Scientist: The target is an HAD family hydrolase from Chloroflexota, possibly just one domain of it: MNIFFDTDYTILGVDGSLRPHVRELFQYLTLRGHKIYIWSGNGIRTKDIEKHRLSNFVTEYFEKPVHDYWANTSRLPTEDHPDVVIDDNLEIVAILGGIWVNQYYFPNKADIEMKAVKEIIRDIELSGTSENPRFRQLKF

The starting binder is an antibody Fv: VH: QVQLVESGGGVVQPGRSLRLSCASSGFTFSDYEMHWVRQPPGKGLEWVAFIWYDGDIIYYSDSVKGRFTISRDNSKNTVYLQMNSLRAEDTALYYCARPDYDLGTVYTLHYWGQGTLVTVSS VL: EIVLTQSPSSLSASVQDRVTITCRASQVINDELAWFQQKPGKAPKLLIYAADELLSGVPSRFRGSGSGTDFTLTISSLQPEDFATYYCQQDLEVPLTFGGGTKVDIK

Predicted structure:
């Protein structure tokens, strides 16, 4: 699957610190054969990912649409279309399908949101869906 | 302080079995994948297997695949290596090892135990 | 599987010598290469990670360099405690692999 991660308040805090368990999640996803994408409403975030040494996991970087999520996402190359969006913004998750996470602002070593993301991805791998209320399946 | 302590090594005949244990302390065991690495006496290092922090992913080296089984018990902070159908070439010092996620690398094995010796001889 | 070819297999050197050890990967591993030191009867000790990053507490005479497929460990001024066997490890993907080792002996 093509898995798109928002940056600010999803995998990075307000001070640019990395959310707990992001690295382990990226290892898991690549071992399972998923592709990882990074996008942000604040431009291309290559340097922030490089600072945390996560760039070996990332397939591509995009600017996140600020509106018209479906239309703007459909303009990406076909091989780079999101299957699952991981975001603290419920609107984009509901529109594109994915996993909503609680916002991450300040360093918190007890944060386990990325472990919850891993479990939801595992559900999707096994059955094509998840009963977790954070999951929003794209409906047609 | 991260501590890893291997046990269960010994002298066995070819075709027999042993079970190795690696007890851990000083970190949240359920957050880390665990690796086994072996070293034949006077020779180099050979990676053997790893198990994901919840057991969902397991990989073996080709030299042990089908004969060795890695497992873990997170309630006991312990990783295991069940070694079946042992051969002379399995004679080695067996280490358990843990990555250091703070390095920001994929699988750098920063923390090692002192090892447990397995000798397979007729 | 990524094969690491380490050379030389052994060398003899004197205290204060500059020592250079090479590691070549059979395919591109970017910067995912680590260097270990091992003394007899001891577990391997991490020195260098990410090809060129020195682990905290390791003396600055140790330097890693290289990227892609060709990597080098340099000891700028060999000390008595540096006589050991050195291993490279690729840590990009499983199965993890090690170089064959380089034994550094006193001349």
């Amino acid at each position: 699957m093509n898995i798109f991660f928002d940056t600010d308040y999803t995998i990075l805090g307000v001070d640019g610190s990395l959310r707990p368990h992001v690295r382990e999640l990226f290892q898991y996803l690549t071992l399972r054969g998923h592709k990882i994408y990074i996008w942000s409403g604040n431009g291309i975030r290559t340097k922030d990912i490089e600072k945390h040494r996560l760039s070996n996991f990332v397939t591509e970087y995009f600017e996140k649409p600020v509106h018209d999520y479906w239309a703007n996402t459909s303009r990406l190359p076909t091989e780079d279309h999101p299957d699952v969006v991981i975001d603290d913004n419920l609107e984009i998750v509901a529109i594109l399908g994915g996993i909503w996470v609680n916002q991450y602002y300040f360093p918190n070593k007890a944060d386990i949101e990325m472990k919850a993301v891993k479990e939801i991805i595992r559900d999707i791998e096994l059955s094509g869906t998840s009963e977790n209320p954070r999951f929003r399946q794209l409906k047609f | 302080q991260v501590q890893l302590v291997e046990s269960g090594g010994g002298v066995v005949q070819p075709g027999r079995s042993l079970r190795l244990s690696c007890a851990s302390s000083g970190f949240t065991f359920s957050d880390y994948e665990m690796h086994w690495v072996r070293q034949p006496p006077g020779k180099g290092l050979e990676w053997v297997a790893f198990i994901w922090y919840d057991g969902d992913i397991i990989y073996y080296s080709d030299s042990v695949k089908g004969r060795f089984t890695i497992s873990r018990d997170n309630s006991k902070n312990t990783v295991y290596l069940q070694m079946n159908s042992l051969r002379a070439e399995d004679t080695a010092l067996y280490y358990c090892a843990r990555p250091d996620y703070d390095l920001g690398t994929v699988y750098t094995l920063h923390y090692w135990g002192q090892g447990t010796l397995v000798t397979v001889s007729s | 599987e990524i094969v690491l070819t380490q050379s030389p297999s052994s060398l003899s050197a004197s205290v204060q010598d500059r020592v250079t050890i090479t590691c070549r990967a059979s395919q591109v591993i970017n910067d995912e290469l680590a260097w270990f030191q091992q003394k007899p009867g001891k577990a391997p000790k991490l020195l260098i990670y990410a090809a060129d990053e020195l682990l905290s507490g390791v003396p600055s005479r140790f330097r890693g360099s290289g990227s892609g497929t060709d990597f080098t460990l340099t000891i700028s001024s060999l000390q008595p405690e540096d006589f050991a066997t050195y291993y490279c490890q690729q840590d990009l993907e499983v199965p993890l692999t090690f170089g064959g080792g380089t034994k550094v002996d006193i001349k």

Where does it sit?

Colleague: On a largely helical patch. I'll prefix heavy- and light-chain residues with H: and L:, numbering each chain sequentially; unprefixed residues are the target's. CDR-H2 covers Tyr28 and Leu31 and sets aspartates against Lys118 and Arg122. CDR-H3 lies along Arg23, Glu24 and Gln27, while CDR-L1 reaches Arg53 and Asn56. All structures and binding outcomes here are computed, not measured.

Scientist: What happens with H:aspartate 56 to leucine and H:valine 106 to tyrosine?

Colleague: Predicted binding is far weaker. In the baseline, our best design so far, H:Asp56 forms salt bridges with Lys118 and Arg122. H:Val106 rests against Gln27 and Phe57, its backbone hydrogen-bonding to Gln27. The variant cannot be placed reliably, so lost charge and added bulk are only plausible causes.

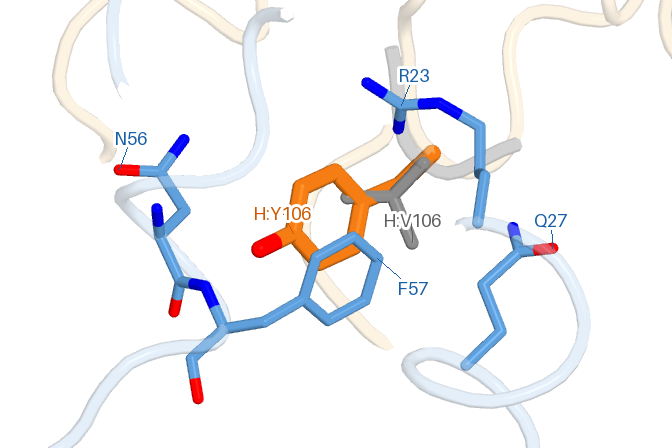
H:valine 106 to tyrosine near Arg23, Gln27, Asn56 and Phe57, with the old side chain gray, the new one orange and target residues blue. Only one of the repeated predictions is pictured each time, with dashes for its possible hydrogen bonds; the text goes by what most predictions agree on, which may be fewer bonds.

Scientist: And H:aspartate 56 to glutamate with H:valine 106 to proline?

Colleague: That is predicted to bind far worse, again without a dependable placement. Glutamate keeps the charge but lengthens the reach, while proline restricts the backbone and removes its amide hydrogen. Either could disturb the fit.

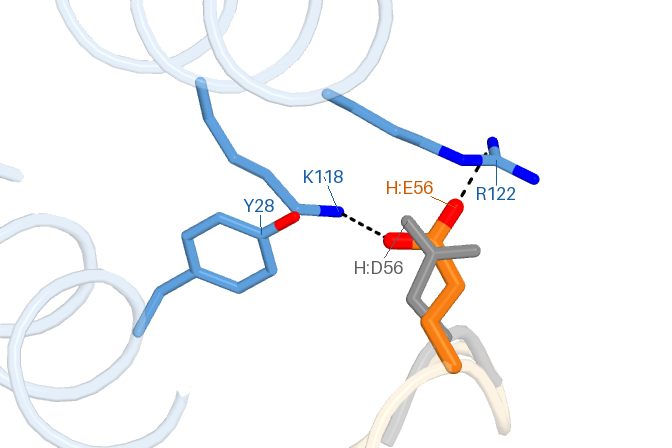
H:aspartate 56 to glutamate beside Tyr28, Lys118 and Arg122.

Scientist: How about H:tyrosine 53 to methionine and L:valine 94 to leucine?

Colleague: This variant outperforms in silico and becomes the baseline. In CDR-H2, H:Tyr53 only grazes Glu24, Lys115 and Lys118, whereas flexible methionine settles against Glu24. In CDR-L3, L:Leu94 skims Leu31 just as valine does. Elsewhere, H:Glu33 gains a hydrogen bond to Gln27 and L:Glu32 a salt bridge to Arg53, although H:Trp52 leaves Glu24 and H:Asp56 loses its Lys118 bridge and close packing with Arg122. The benefit may come from this wider resettling.

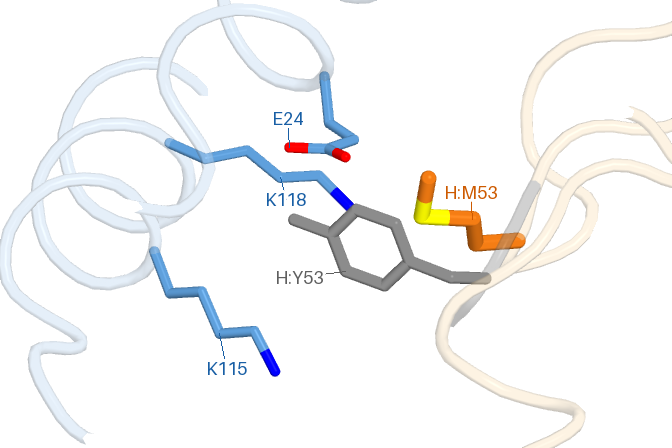
H:tyrosine 53 to methionine near Glu24, Lys115 and Lys118.

Scientist: What about H:tyrosine 32 to histidine with L:aspartate 91 to glycine?

Colleague: The modelled interface improves, and both edits are carried forward. Neither position, in CDR-H1 and CDR-L3 respectively, holds a lasting target contact before or after. H:Tyr59 gains a hydrogen bond to the Leu31 backbone, while H:Asp31 loses its Lys115 salt bridge and H:Tyr101 its packing with Glu24. These contacts don't readily explain the gain.

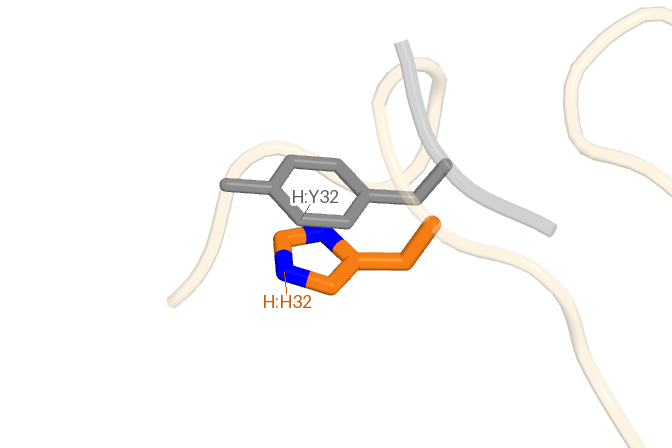
H:tyrosine 32 to histidine, with no target residue close enough to draw.

Scientist: Suppose we combine H:aspartate 56 to leucine with H:tyrosine 101 to phenylalanine.

Colleague: The pair is predicted to weaken binding, so the baseline stands. Leucine only brushes Arg122, where aspartate makes a salt bridge. H:Phe101 leans on Arg23, which tyrosine merely grazes, but L:Glu32 loses its Arg53 bridge. I infer that the extra packing fails to repay the lost charge pairing.

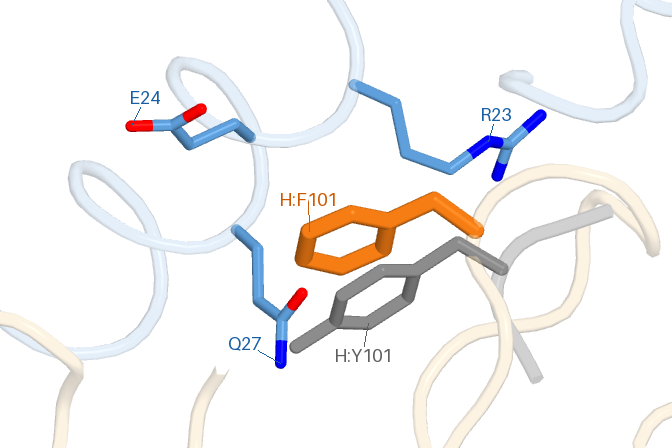
H:tyrosine 101 to phenylalanine beside Arg23, Glu24 and Gln27.

Scientist: What do L:aspartate 31 to asparagine and L:leucine 92 to isoleucine do?

Colleague: They underperform in silico and are dropped. L:Asp31 pairs with Arg53; neutral asparagine hydrogen-bonds to Asn56 instead. L:Leu92 lies against Asn56, a contact that isoleucine, branching nearer the backbone, doesn't maintain. Arg53 also loses its links to L:Glu32 and the H:Gly104 backbone, suggesting that this arginine is best held by acidic partners.

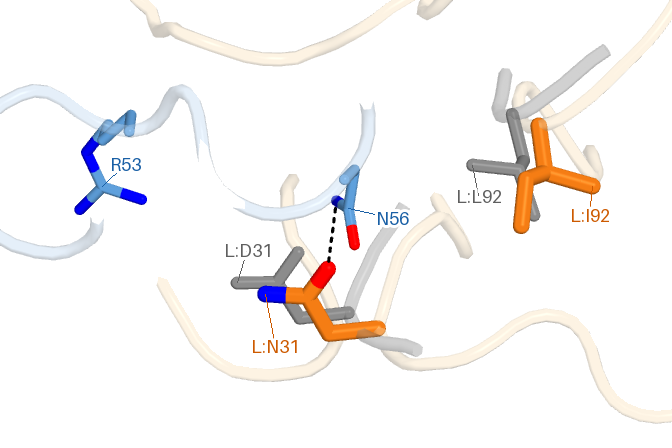
L:aspartate 31 to asparagine and L:leucine 92 to isoleucine near Arg53 and Asn56.

Scientist: Take H:phenylalanine 50 to glutamine and H:tryptophan 52 to tyrosine.

Colleague: Predicted binding becomes much weaker. In the baseline, both CDR-H2 rings press against Leu31, and H:Trp52 also spans Gln27 and Tyr28. The variant has no trustworthy binding arrangement, but a polar amide and a smaller ring would probably cover this hydrophobic patch less well.

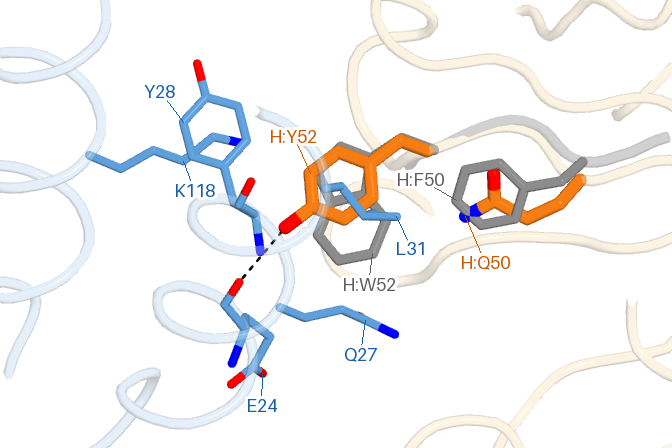
H:tryptophan 52 to tyrosine and H:phenylalanine 50 to glutamine, with Glu24, Gln27, Tyr28, Leu31 and Lys118.

Scientist: And H:aspartate 54 to arginine with H:tyrosine 107 to asparagine?

Colleague: The modelled interface deteriorates sharply. H:Asp54 bridges Lys118 and Arg122, so arginine would put positive charge beside positive charge. H:Tyr107 has only glancing contact with Gln27 and Leu31. Repulsion is the natural suspect, but the variant's position is uncertain and the edits aren't separated.

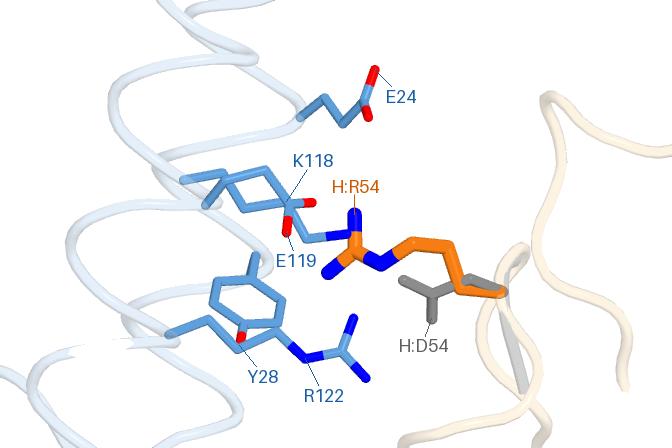
H:aspartate 54 to arginine, laid onto the baseline's pose, near Glu24, Tyr28, Lys118, Glu119 and Arg122.

Scientist: How does H:glutamate 33 to arginine fare alongside H:histidine 110 to leucine?

Colleague: It is predicted to bind far better, giving a new baseline. In CDR-H1, H:Arg33 keeps glutamate's hydrogen bond to Gln27 and also lays its long side chain against that residue. CDR-H3's H:110 stays off the target with either side chain. H:Trp52 regains Glu24 and H:Tyr59 closes against Leu31, although H:Asp54 approaches the like-charged Glu119. A snugger fit around Gln27 may help, but an indirect contribution from leucine remains possible.

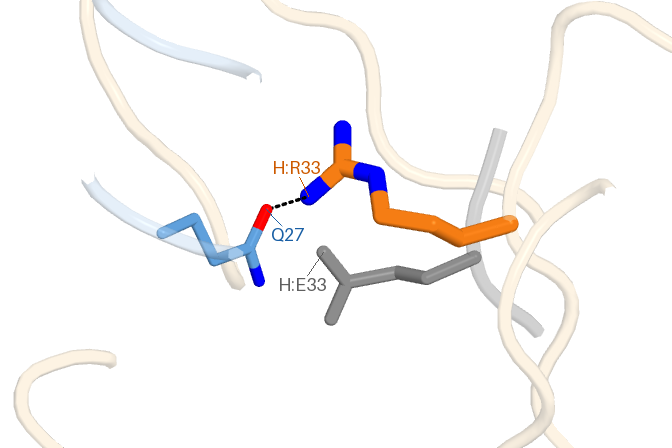
H:glutamate 33 to arginine beside Gln27.

Scientist: What follows from H:arginine 33 to threonine and L:leucine 94 to tyrosine?

Colleague: This variant underperforms badly in silico and is set aside. Threonine, presumably too short, gives up arginine's hold on Gln27. L:Tyr94 makes fuller contact with Leu31 than leucine does, and the H:Val106 backbone bonds to Gln27. However, H:Tyr101 loses the Glu24 packing and Gln27 hydrogen bond it has in this baseline. Side-chain contacts around Gln27 seem to matter more than extra coverage of Leu31.

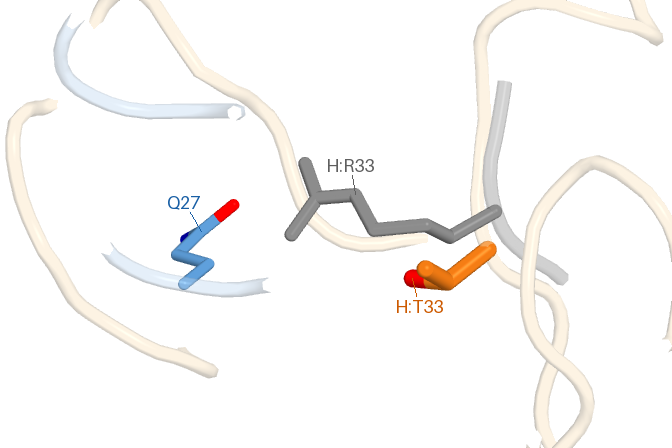
H:arginine 33 to threonine near Gln27.

Scientist: Consider H:glycine 104 to leucine with H:tyrosine 107 to tryptophan.

Colleague: These CDR-H3 edits are predicted to weaken binding greatly. H:Leu104 keeps glycine's backbone hydrogen bond to Arg53 and adds another to Arg23, while H:Trp107 turns a light touch on Leu31 into packing. Yet H:Tyr101 loses Arg23, Glu24 and Gln27, even as the H:Val106 backbone bonds to Gln27. The added bulk may shift the loop, displacing a more valuable residue.

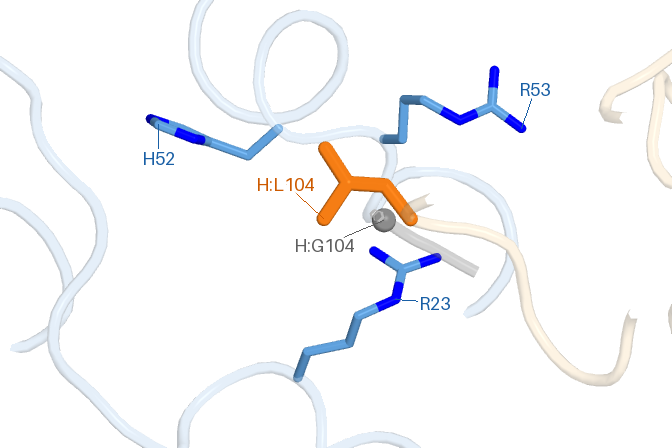
H:glycine 104 to leucine near Arg23, His52 and Arg53.

Scientist: What about H:methionine 53 to asparagine and L:glutamate 32 to glutamine?

Colleague: Binding is predicted to be much weaker. H:Asn53 swaps packing against Glu24 for a hydrogen bond. L:Gln32 merely rests against Asn56, losing glutamate's hydrogen bond there and its Arg53 salt bridge. H:Arg33 gains a bridge to Glu24 but stops packing with Gln27, and H:Tyr101 comes off Arg23 and Glu24. These gains, with others at H:Val106 and H:Tyr107, apparently cannot cover the losses.

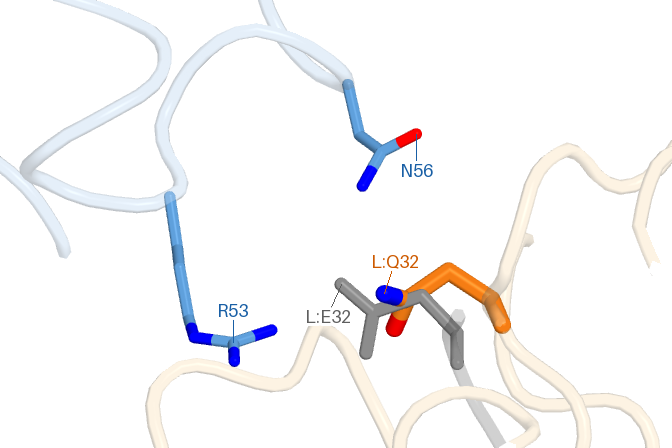
L:glutamate 32 to glutamine beside Arg53 and Asn56.

Scientist: And H:phenylalanine 50 to tyrosine with L:leucine 94 to asparagine?

Colleague: The variant is predicted to bind far worse, with no reliable placement. Both baseline residues face Leu31, H:Phe50 closely and L:Leu94 only marginally. Each edit brings a polar group toward that nonpolar side chain, which could be costly if it is buried without a partner.

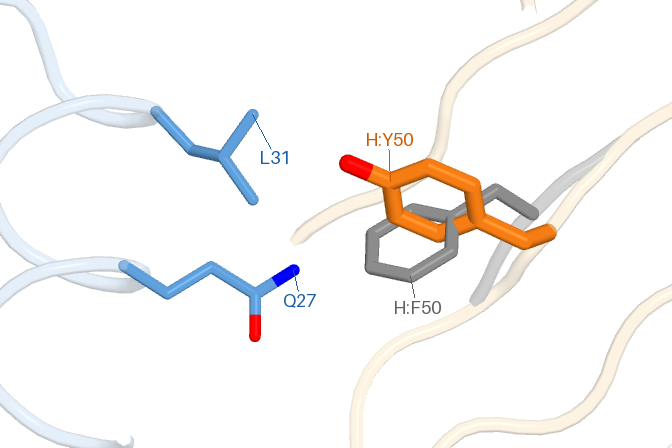
H:phenylalanine 50 to tyrosine, laid onto the baseline's pose, near Gln27 and Leu31.

Scientist: How about H:tyrosine 101 to valine and H:glycine 104 to tyrosine?

Colleague: The modelled interface deteriorates markedly. H:Tyr101 lies against Arg23 and Glu24 and hydrogen-bonds to Gln27; valine keeps none of that. H:Tyr104 packs against and hydrogen-bonds to Arg23 and Arg53, but L:Glu32 loses its Arg53 bridge. A ring further along the loop seems a poor substitute for the original.

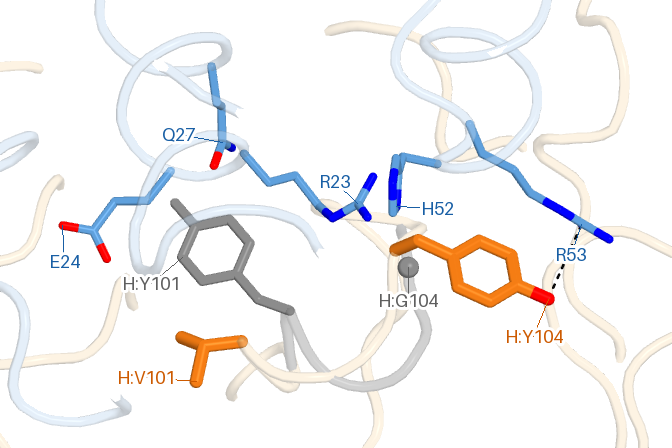
H:glycine 104 to tyrosine and H:tyrosine 101 to valine, with Arg23, Glu24, Gln27, His52 and Arg53.

Scientist: Which design comes out best overall?

Colleague: The baseline carrying H:His32, H:Arg33, H:Met53, H:Leu110, L:Gly91 and L:Leu94. It is predicted to bind far better than the start, with a confidently modelled interface: VH: QVQLVESGGGVVQPGRSLRLSCASSGFTFSDHRMHWVRQPPGKGLEWVAFIWMDGDIIYYSDSVKGRFTISRDNSKNTVYLQMNSLRAEDTALYYCARPDYDLGTVYTLLYWGQGTLVTVSS VL: EIVLTQSPSSLSASVQDRVTITCRASQVINDELAWFQQKPGKAPKLLIYAADELLSGVPSRFRGSGSGTDFTLTISSLQPEDFATYYCQQGLELPLTFGGGTKVDIK

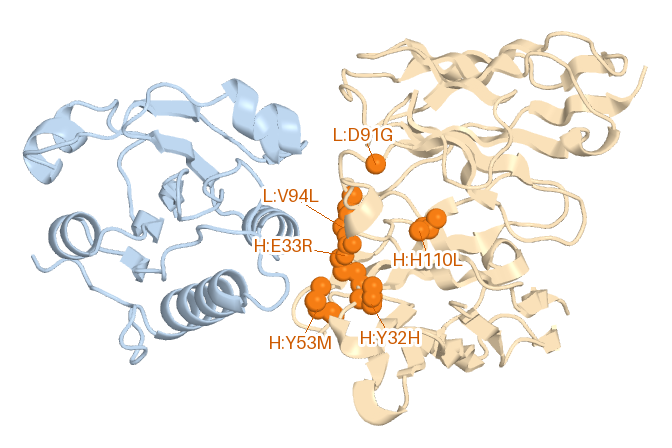
The final complex, with the target pale blue, the binder pale orange and side chains that differ from the start as orange spheres.

Scientist: So what does this target want from a binder?

Colleague: Every edit came paired, so individual preferences are inferences. The predictions favor hydrophobic coverage of Tyr28 and Leu31, supplied by H:Phe50, H:Trp52 and H:Ile57, with H:Tyr59 alongside. Around Gln27 they favor long or aromatic side chains that both pack and hydrogen-bond, as H:Arg33 and H:Tyr101 do, with flexible H:Met53 against Glu24. Acidic residues suit the flanks: H:Asp54 and H:Asp56 at the Lys118 and Arg122 patch, and L:Asp31 and L:Glu32 at Arg53, with L:Leu92 against Asn56.

They disfavor neutralizing or reversing those charges, making H:50 more polar, and enlarging H:Gly104 or H:Val106. Above all, they disfavor new contacts that come at the cost of H:Tyr101's seat or the salt bridges to Arg53.